User: A phenylalanine on a strand of glutaredoxin from Gammaproteobacteria sits at the centre of this binding site. How does the starting minibinder meet it?

Target: MKIYLYHHCPFCIKVRLIADLSKLDYEIVFLANDDEKAHIDRIGSKQVPFLEKNDGTFIKESNDICQYISELQNYPIANSSIDENIKNLTAEMLQHFRRVVYPRIPHHPKNECDFPTQSAKDYFIKKKSAYIGDMDTLLKNPPYDSIQAINKIMAKIDPYIKTPFINGEKFSWDDINIFPLFFIATMAKDLIDIPGNITKYIKSIENQTNIELY

Starting minibinder: LRYRYEFASAEALVAYLRRFERREERRPPPPSDSFTFVLNNDDLDEDQRDFLADFFGRRDPRYRFEIAT

Structure prediction before any mutation:
């Protein structure tokens, strides 16, 4: 069984999380970000993550892959129970991550498997700049308003974050949907002050998985 | 963990392996990890072949190189 992914991709982290926690026996496959042929020849579109079953058939869409692994490994995913205000705050935080964290993605040493060449970096920069603006400018002059918004949101959500999982003892869709945001935040630890409960939680996930924080 | 890295060009593969080597020197991977590096063509020049032969010749069998055509 193979899982095709990028190291940096939050949707890929959703799949890695349940794959590792459930003790799935799989091979991680890294594709270069600009390798359209490797994606299209397998699944007909340029996207990650995707899973290759042992019979050579594919599953796309991160949530469908998570559900498939849950059923295959008999590892339940509990329903979301976190406060709706926390979900709204994490959605707002993601908008600020696009301005603060995403400009770092193509240049981070741990993401070199996703960006083995300048062509791969340029591909990502071109595609993301259409949404978030000039990534070189954002990298050189990180937006103070977005940094402050992230740190304020982190402080607001921290009291609700438990260990070993975000809601306590049961693994849920809240872990799948929220942990990836904390994961990408570790790319900008010089700008983002990750509070104590969140730090304990992400370290607990790192200890239970093969996911290495930045 | 079992890692597989696919590359569309020999330039991409060689560039990544040079960076991989520097990271490995600073932080060796766990002995239980395995690495398969796949080149999706056979268009290698002499310098690239020499680099790959040296890189994999210095390492144990958990480091593998494949050409997928």
């Amino acid at each position: 069984m193979k899982i095709y992914l990028y190291h940096h991709c939050p949707f890929c982290i959703k799949v890695r999380l349940i794959a590792d926690l459930s003790k799935l026996d799989y091979e991680i496959v890294f594709l270069a970000n600009d390798d359209e042929k490797a994606h299209i020849d397998r699944i007909g579109s340029k996207q990650v993550p995707f899973l290759e079953k042992n019979d050579g058939t594919f599953i796309k869409e991160s949530n469908d892959i998570c559900q498939y692994i849950s059923e295959l490994q008999n590892y339940p995913i509990a329903n979301s129970s976190i406060d709706e205000n926390i979900k709204n705050l994490t959605a707002e935080m993601l908008q600020h991550f696009r301005r603060v964290v995403y400009p770092r993605i193509p240049h981070h040493p741990k993401n070199e498997c996703d960006f083995p060449t300048q062509s791969a970096k340029d591909y990502f920069i071109k595609k993301k700049s259409a949404y978030i603006g000039d990534m070189d400018t954002l990298l050189k002059n990180p937006p103070y308003d977005s940094i402050q918004a992230i740190n304020k949101i982190m402080a607001k959500i921290d009291p609700y974050i438990k260990t070993p999982f975000i809601n306590g003892e049961k693994f849920s869709w809240d872990d799948i949907n929220i942990f990836p945001l904390f994961f990408i935040a570790t790319m900008a630890k010089d700008l983002i002050d990750i509070p104590g409960n969140i730090t304990k939680y992400i370290k607990s996930i790192e200890n239970q998985t093969n996911i290495e924080l930045y | 963990l079992r890692y597989r890295y696919e590359f569309a060009s020999a330039e991409a593969l060689v560039a990544y392996l040079r960076r991989f080597e520097r990271r490995e020197e600073r932080r060796p991977p766990p002995p239980s990890d395995s690495f398969t590096f796949v080149l999706n063509n056979d268009d290698l020049d002499e310098d690239q072949r020499d680099f790959l032969a040296d890189f994999f010749g210095r390492r144990d069998p958990r480091y593998r190189f494949e050409i997928a055509t």

Reply: The structures and binding outcomes here all come from a predictive model, not from measurement. The binder's first strand pairs with the target's through backbone hydrogen bonds to Ile28 and Phe30, and binder Tyr3 and Tyr5 rest against that phenylalanine. The binder's first helix covers target Glu112, Cys113 and Pro116.

User: What does R19I+D42E do?

Reply: It ranks about the same, so the start remains the current lead. Binder Arg19, on the first helix, forms a salt bridge with target Glu112 and a hydrogen bond to the Pro116 backbone. Isoleucine only packs against Glu112, and binder Arg23 loses its bridge there too, suggesting these polar links are dispensable. Binder loop position 42 makes no lasting contact either way.

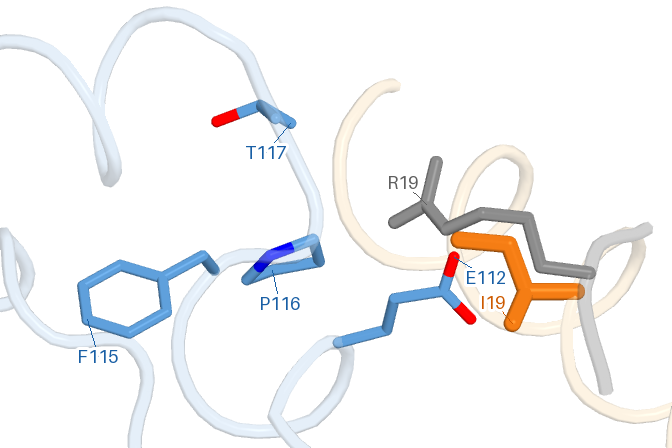
R19I, with the old side chain gray, the new one orange, and target Glu112, Phe115, Pro116 and Thr117 blue. Here and below, any dashes link polar atoms that lie close in one sampled model; the text follows the consensus of the predictions, so the two can differ.

User: And R2I+A12H?

Reply: Predicted binding is far weaker, with no reliable placement of the binder. Isoleucine cannot replace the salt bridge from binder Arg2 to target Asp25. Histidine also adds bulk where the binder helix's Ala12 grazes target Thr117, so either mutation could be responsible.

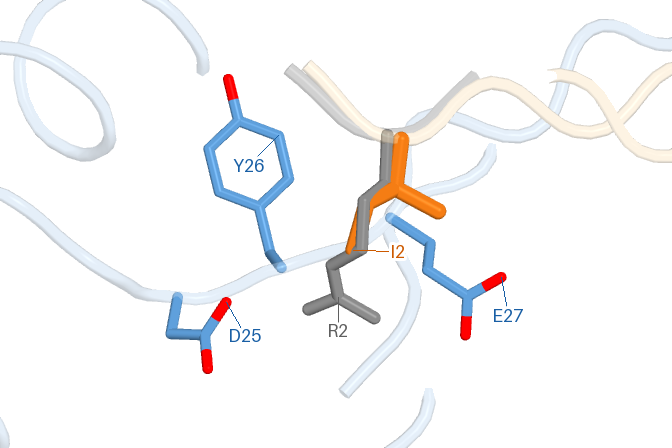
R2I beside target Asp25, Tyr26 and Glu27.

User: What about R2K+Y16E?

Reply: This design ranks far worse, and its pose is uncertain. Lysine keeps the positive charge near target Asp25, though with a different reach. Glutamate replaces binder Tyr16, whose ring lies against target Glu112, Cys113 and Pro116, and may be repelled by Glu112.

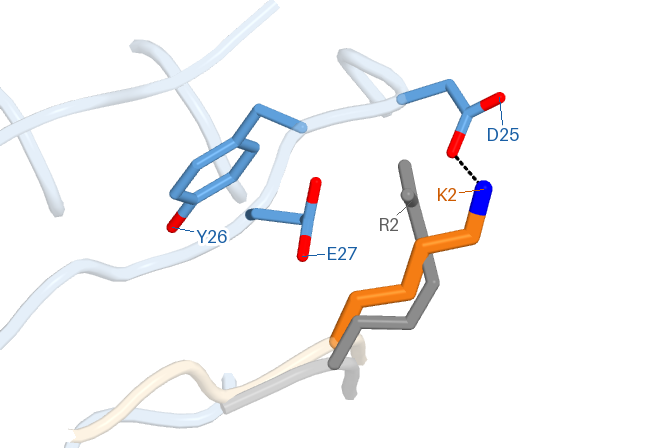
R2K near target Asp25, Tyr26 and Glu27.

User: How does L1M+D43E fare?

Reply: It is predicted to stabilize the complex and becomes the current lead. Binder Leu1 touches target Ile28 and Asn210; the longer, flexible methionine keeps both and reaches Tyr26. That packing plausibly helps, although the change at binder loop position 43, which has no steady contact, may contribute.

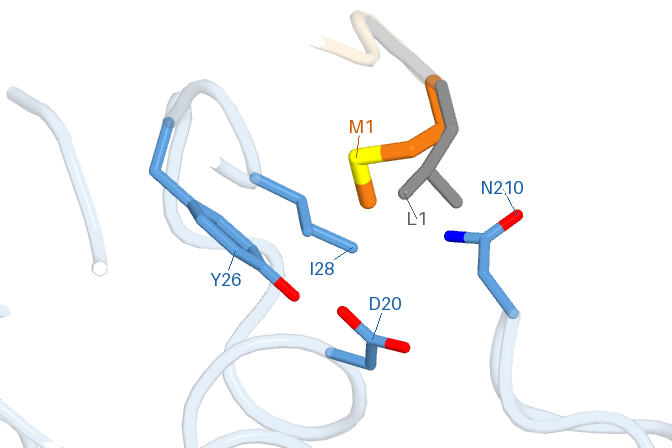
L1M among target Asp20, Tyr26, Ile28 and Asn210.

User: What happens with Y5E+A12H?

Reply: It is expected to reduce affinity sharply, and no dependable pose emerges. Binder Tyr5 packs against target Phe30 and Cys113, a nonpolar patch likely to suit a carboxylate poorly. Histidine might also crowd target Pro116, which binder Ala12 touches in the current lead.

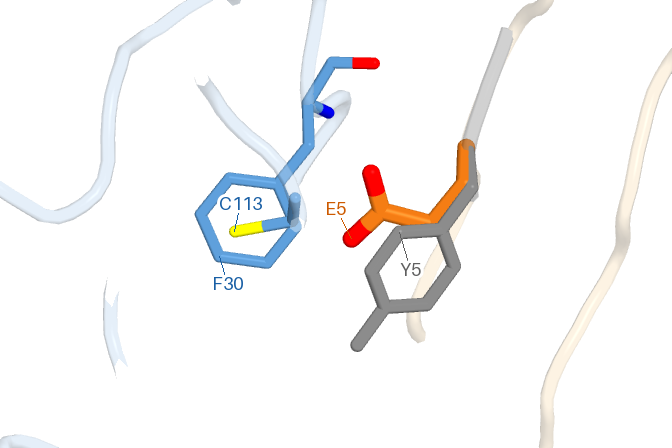
Y5E laid onto the earlier design's pose, with target Phe30 and Cys113.

User: And Y5S+E6D?

Reply: Predicted binding is much weaker, with the binder's position unresolved. Serine removes the ring that meets target Phe30. Binder Glu6 lies against target Val29 and Leu31 and forms a salt bridge with Arg42, which the shorter aspartate may struggle to reach.

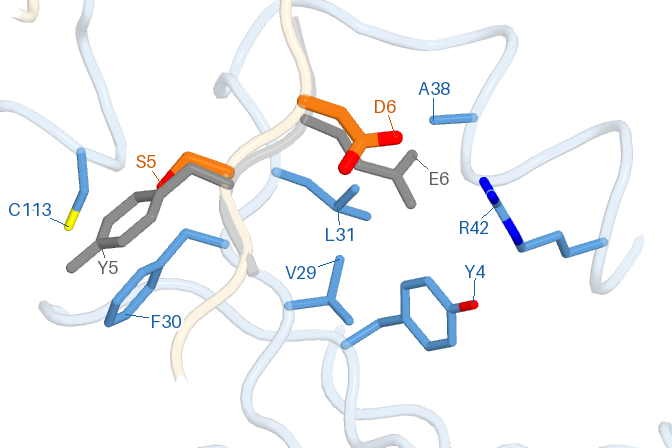
Y5S+E6D with target Val29, Phe30, Leu31, Arg42 and Cys113.

User: What comes of R19I+N40R?

Reply: It ranks better, and both mutations carry forward. Binder Ile19 keeps packing against target Glu112 but gives up the hydrogen bond to Pro116. In a binder loop, Asn40 only brushes target Asp35, whereas arginine forms a salt bridge with it and touches Ala38. Since R19I brings no gain alongside D42E, this new charge pair is the likelier cause.

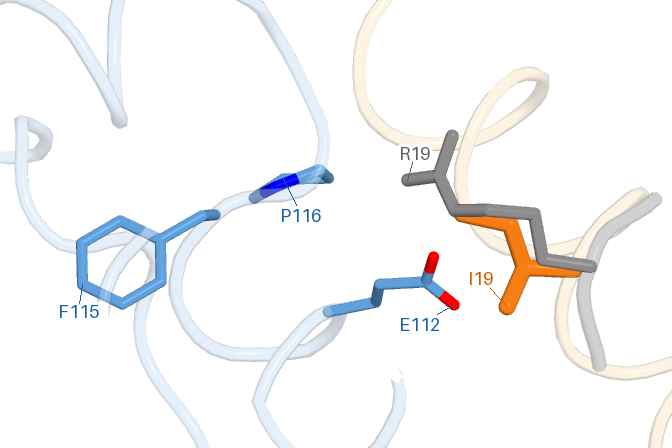
R19I beside target Glu112, Phe115 and Pro116.

User: How about Y16L+A68L?

Reply: The pair is predicted to destabilize the complex. Binder Leu16 touches target Glu112 and Cys113 just as tyrosine does, and position 68, on the binder's third strand, has no steady contact before or after. The contacts do not explain the drop.

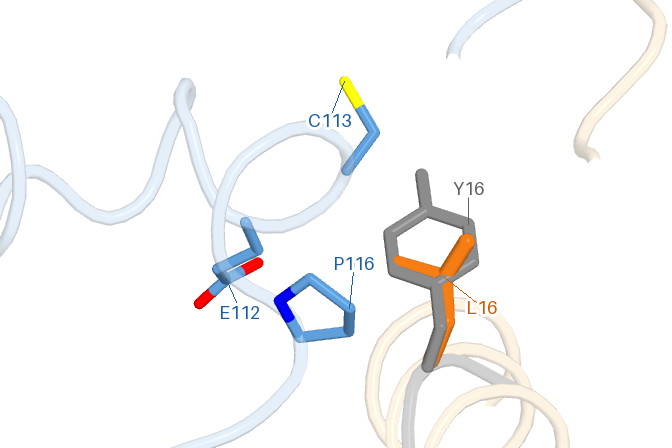
Y16L against target Glu112, Cys113 and Pro116.

User: What does M1W+E6F give?

Reply: It ranks far worse and has no trustworthy pose. Phenylalanine cannot keep binder Glu6's salt bridge to target Arg42, and tryptophan may be too bulky where methionine fits against target Tyr26, Ile28 and Asn210.

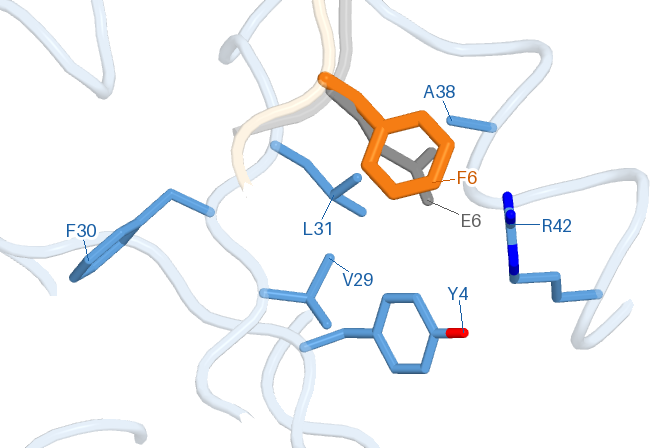
E6F near target Val29, Phe30, Leu31 and Arg42.

User: And E6G+Y16D?

Reply: This is predicted to destabilize the complex greatly, leaving the binding mode unclear. Glycine removes the side chain that pairs with target Arg42 and may loosen the binder's strand. Aspartate swaps the helix's aromatic packing for a negative charge near target Glu112.

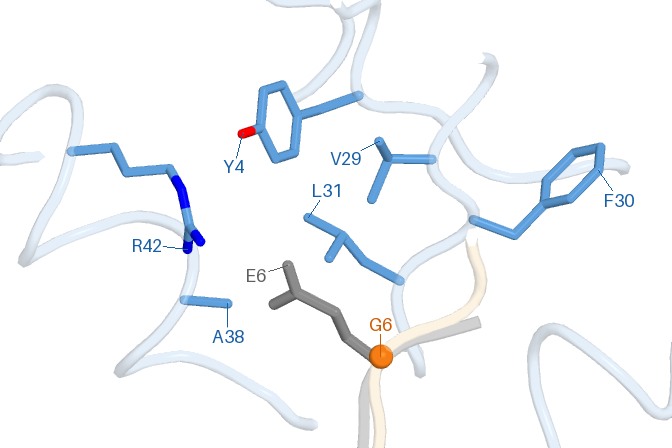
E6G near target Val29, Phe30, Leu31 and Arg42.

User: Where does Y16F+R40N land?

Reply: Predicted binding is far weaker. Binder Phe16 retains tyrosine's contacts with target Glu112 and Cys113, while Asn40 loses those with target Asp35 and Ala38. That points toward the missing salt bridge, though losing the tyrosine hydroxyl could matter too.

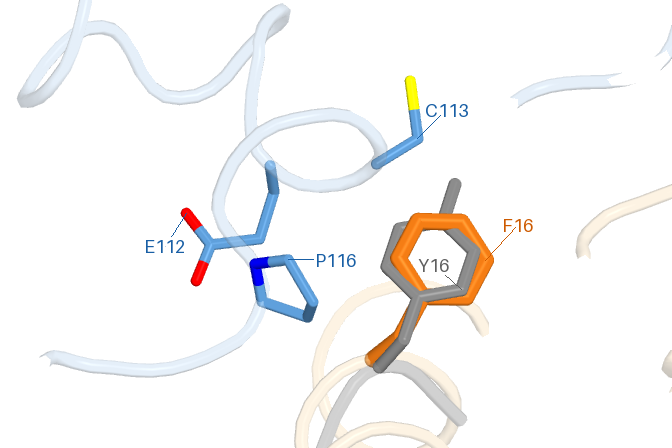
Y16F against target Glu112, Cys113 and Pro116.

User: What about M1A+Y16F?

Reply: It ranks worse. Binder Phe16 again keeps its contacts, but Ala1 reaches only target Asn210, letting go of Tyr26 and Ile28. This fits a preference for a longer nonpolar side chain there, without isolating it.

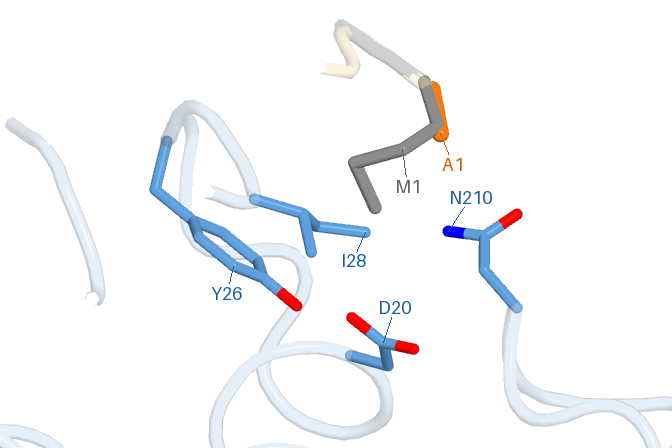
M1A among target Asp20, Tyr26, Ile28 and Asn210.

User: How does Y16L+D54R do?

Reply: It is expected to enhance affinity and becomes the current lead. Binder Leu16 keeps target Cys113 but leaves Glu112, which gains a salt bridge from binder Arg22. Binder Ala15 and Ile19 now meet target Pro116, while binder Arg40 slips off target Ala38. Position 54, on the binder's second helix, has no lasting contact either way. The first helix may settle more snugly, but Y16L ranks worse alongside A68L, so leucine alone cannot take the credit.

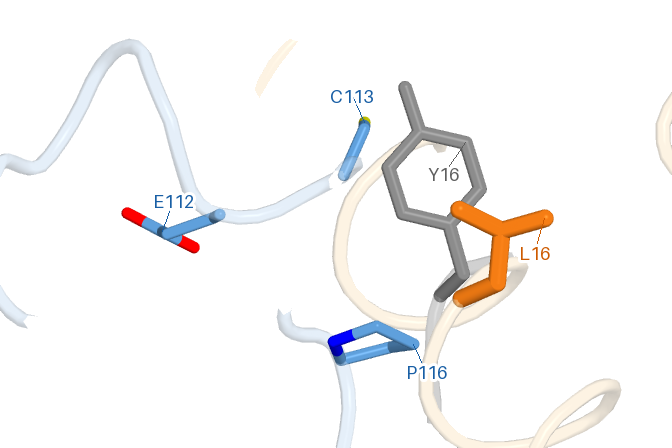
Y16L beside target Glu112, Cys113 and Pro116.

User: And D42E+D60P?

Reply: This design ranks far worse. Neither binder loop position holds the target before or after, yet binder Ala15 and Ile19 lose target Pro116, and binder Arg22 loses target Glu112. Proline restricts the backbone and might shift the fold, an indirect effect at most.

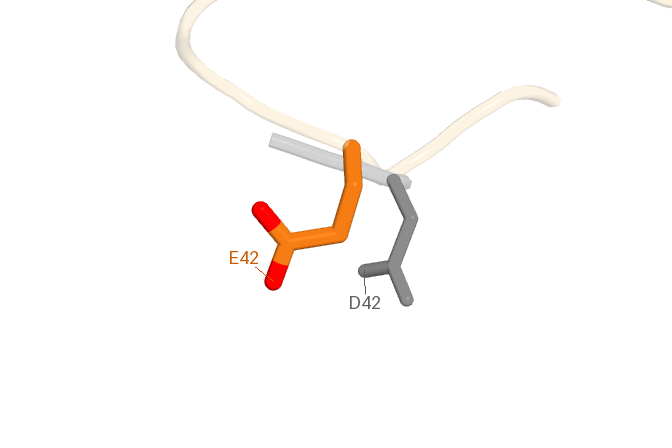
D42E, with no target residue close enough to draw.

User: What does L17V+Q48E do?

Reply: Predicted binding is weaker. These positions, on the binder's first and second helices, make no steady target contact in either form. The same contacts from binder Ala15, Ile19 and Arg22 disappear, while Ala12 picks up target Pro116. Altered packing within the binder may reposition the helix.

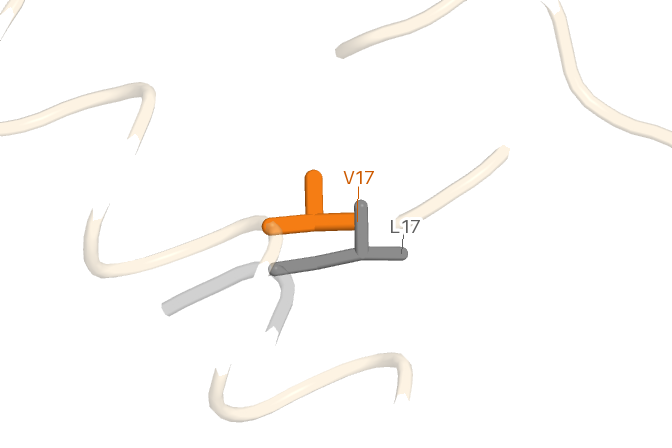
L17V, with no target residue near enough to show.

User: How about Y3V+A68L?

Reply: It is expected to reduce affinity. Binder Val3 still touches target Ile28 and Phe30, probably covering less than tyrosine, and binder position 68 stays out of contact. Binder Met1, Ile19 and Arg22 lose target Tyr26, Pro116 and Glu112, respectively, while binder Arg4, Glu11 and Ala12 gain packing against target Lys2, Thr117 and Pro116. Both designs containing A68L rank worse, so valine may not be solely responsible.

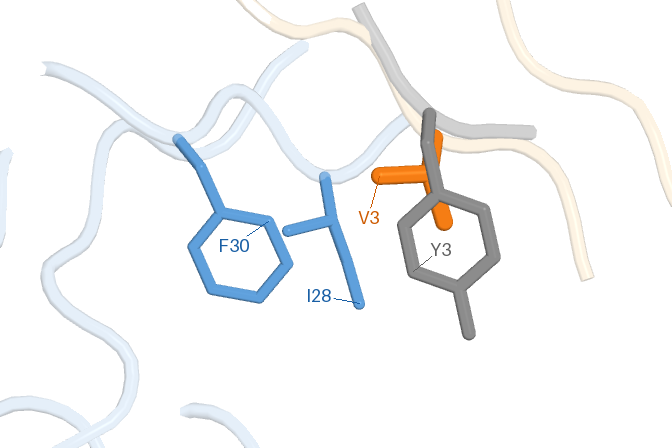
Y3V against target Ile28 and Phe30.

User: Which design is best overall?

Reply: The one carrying L1M+Y16L+R19I+N40R+D43E+D54R, which ranks far better than the start and has a confidently predicted interface.

Its sequence: MRYRYEFASAEALVALLRIFERREERRPPPPSDSFTFVLRNDELDEDQRDFLARFFGRRDPRYRFEIAT

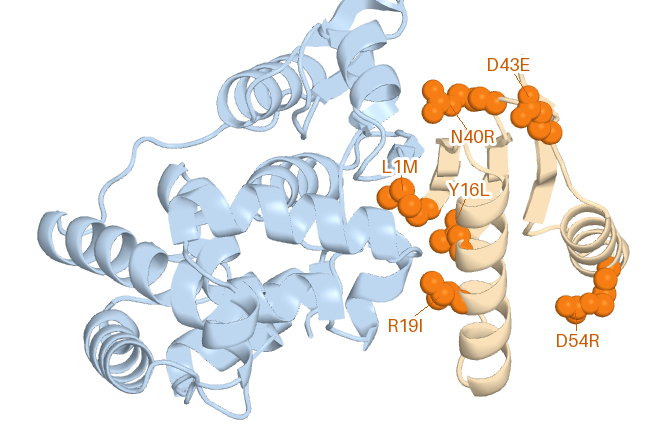
The final complex, with the target pale blue, the binder pale orange, and side chains that differ from the start as orange spheres.

User: What does this target want from a binder?

Reply: The predictions favor a strand paired with target Ile28 and Phe30, bearing methionine at binder position 1 and tyrosines at 3 and 5. Complementary charges surround it: binder Arg2 with target Asp25, binder Glu6 with target Arg42, and binder Arg40 with target Asp35. On the helix, they favor nonpolar binder residues at 15, 16, 19 and 20 over target Cys113 and Pro116, with binder Arg22 reaching target Glu112.

They disfavor acids at binder positions 5 and 16, small side chains at 1, 3 and 5, histidine at 12, and broken salt bridges at 2, 6 and 40. Changes away from the interface also deserve caution, since they can accompany lost helix contacts. Because the mutations come in pairs, each single-residue preference remains an inference.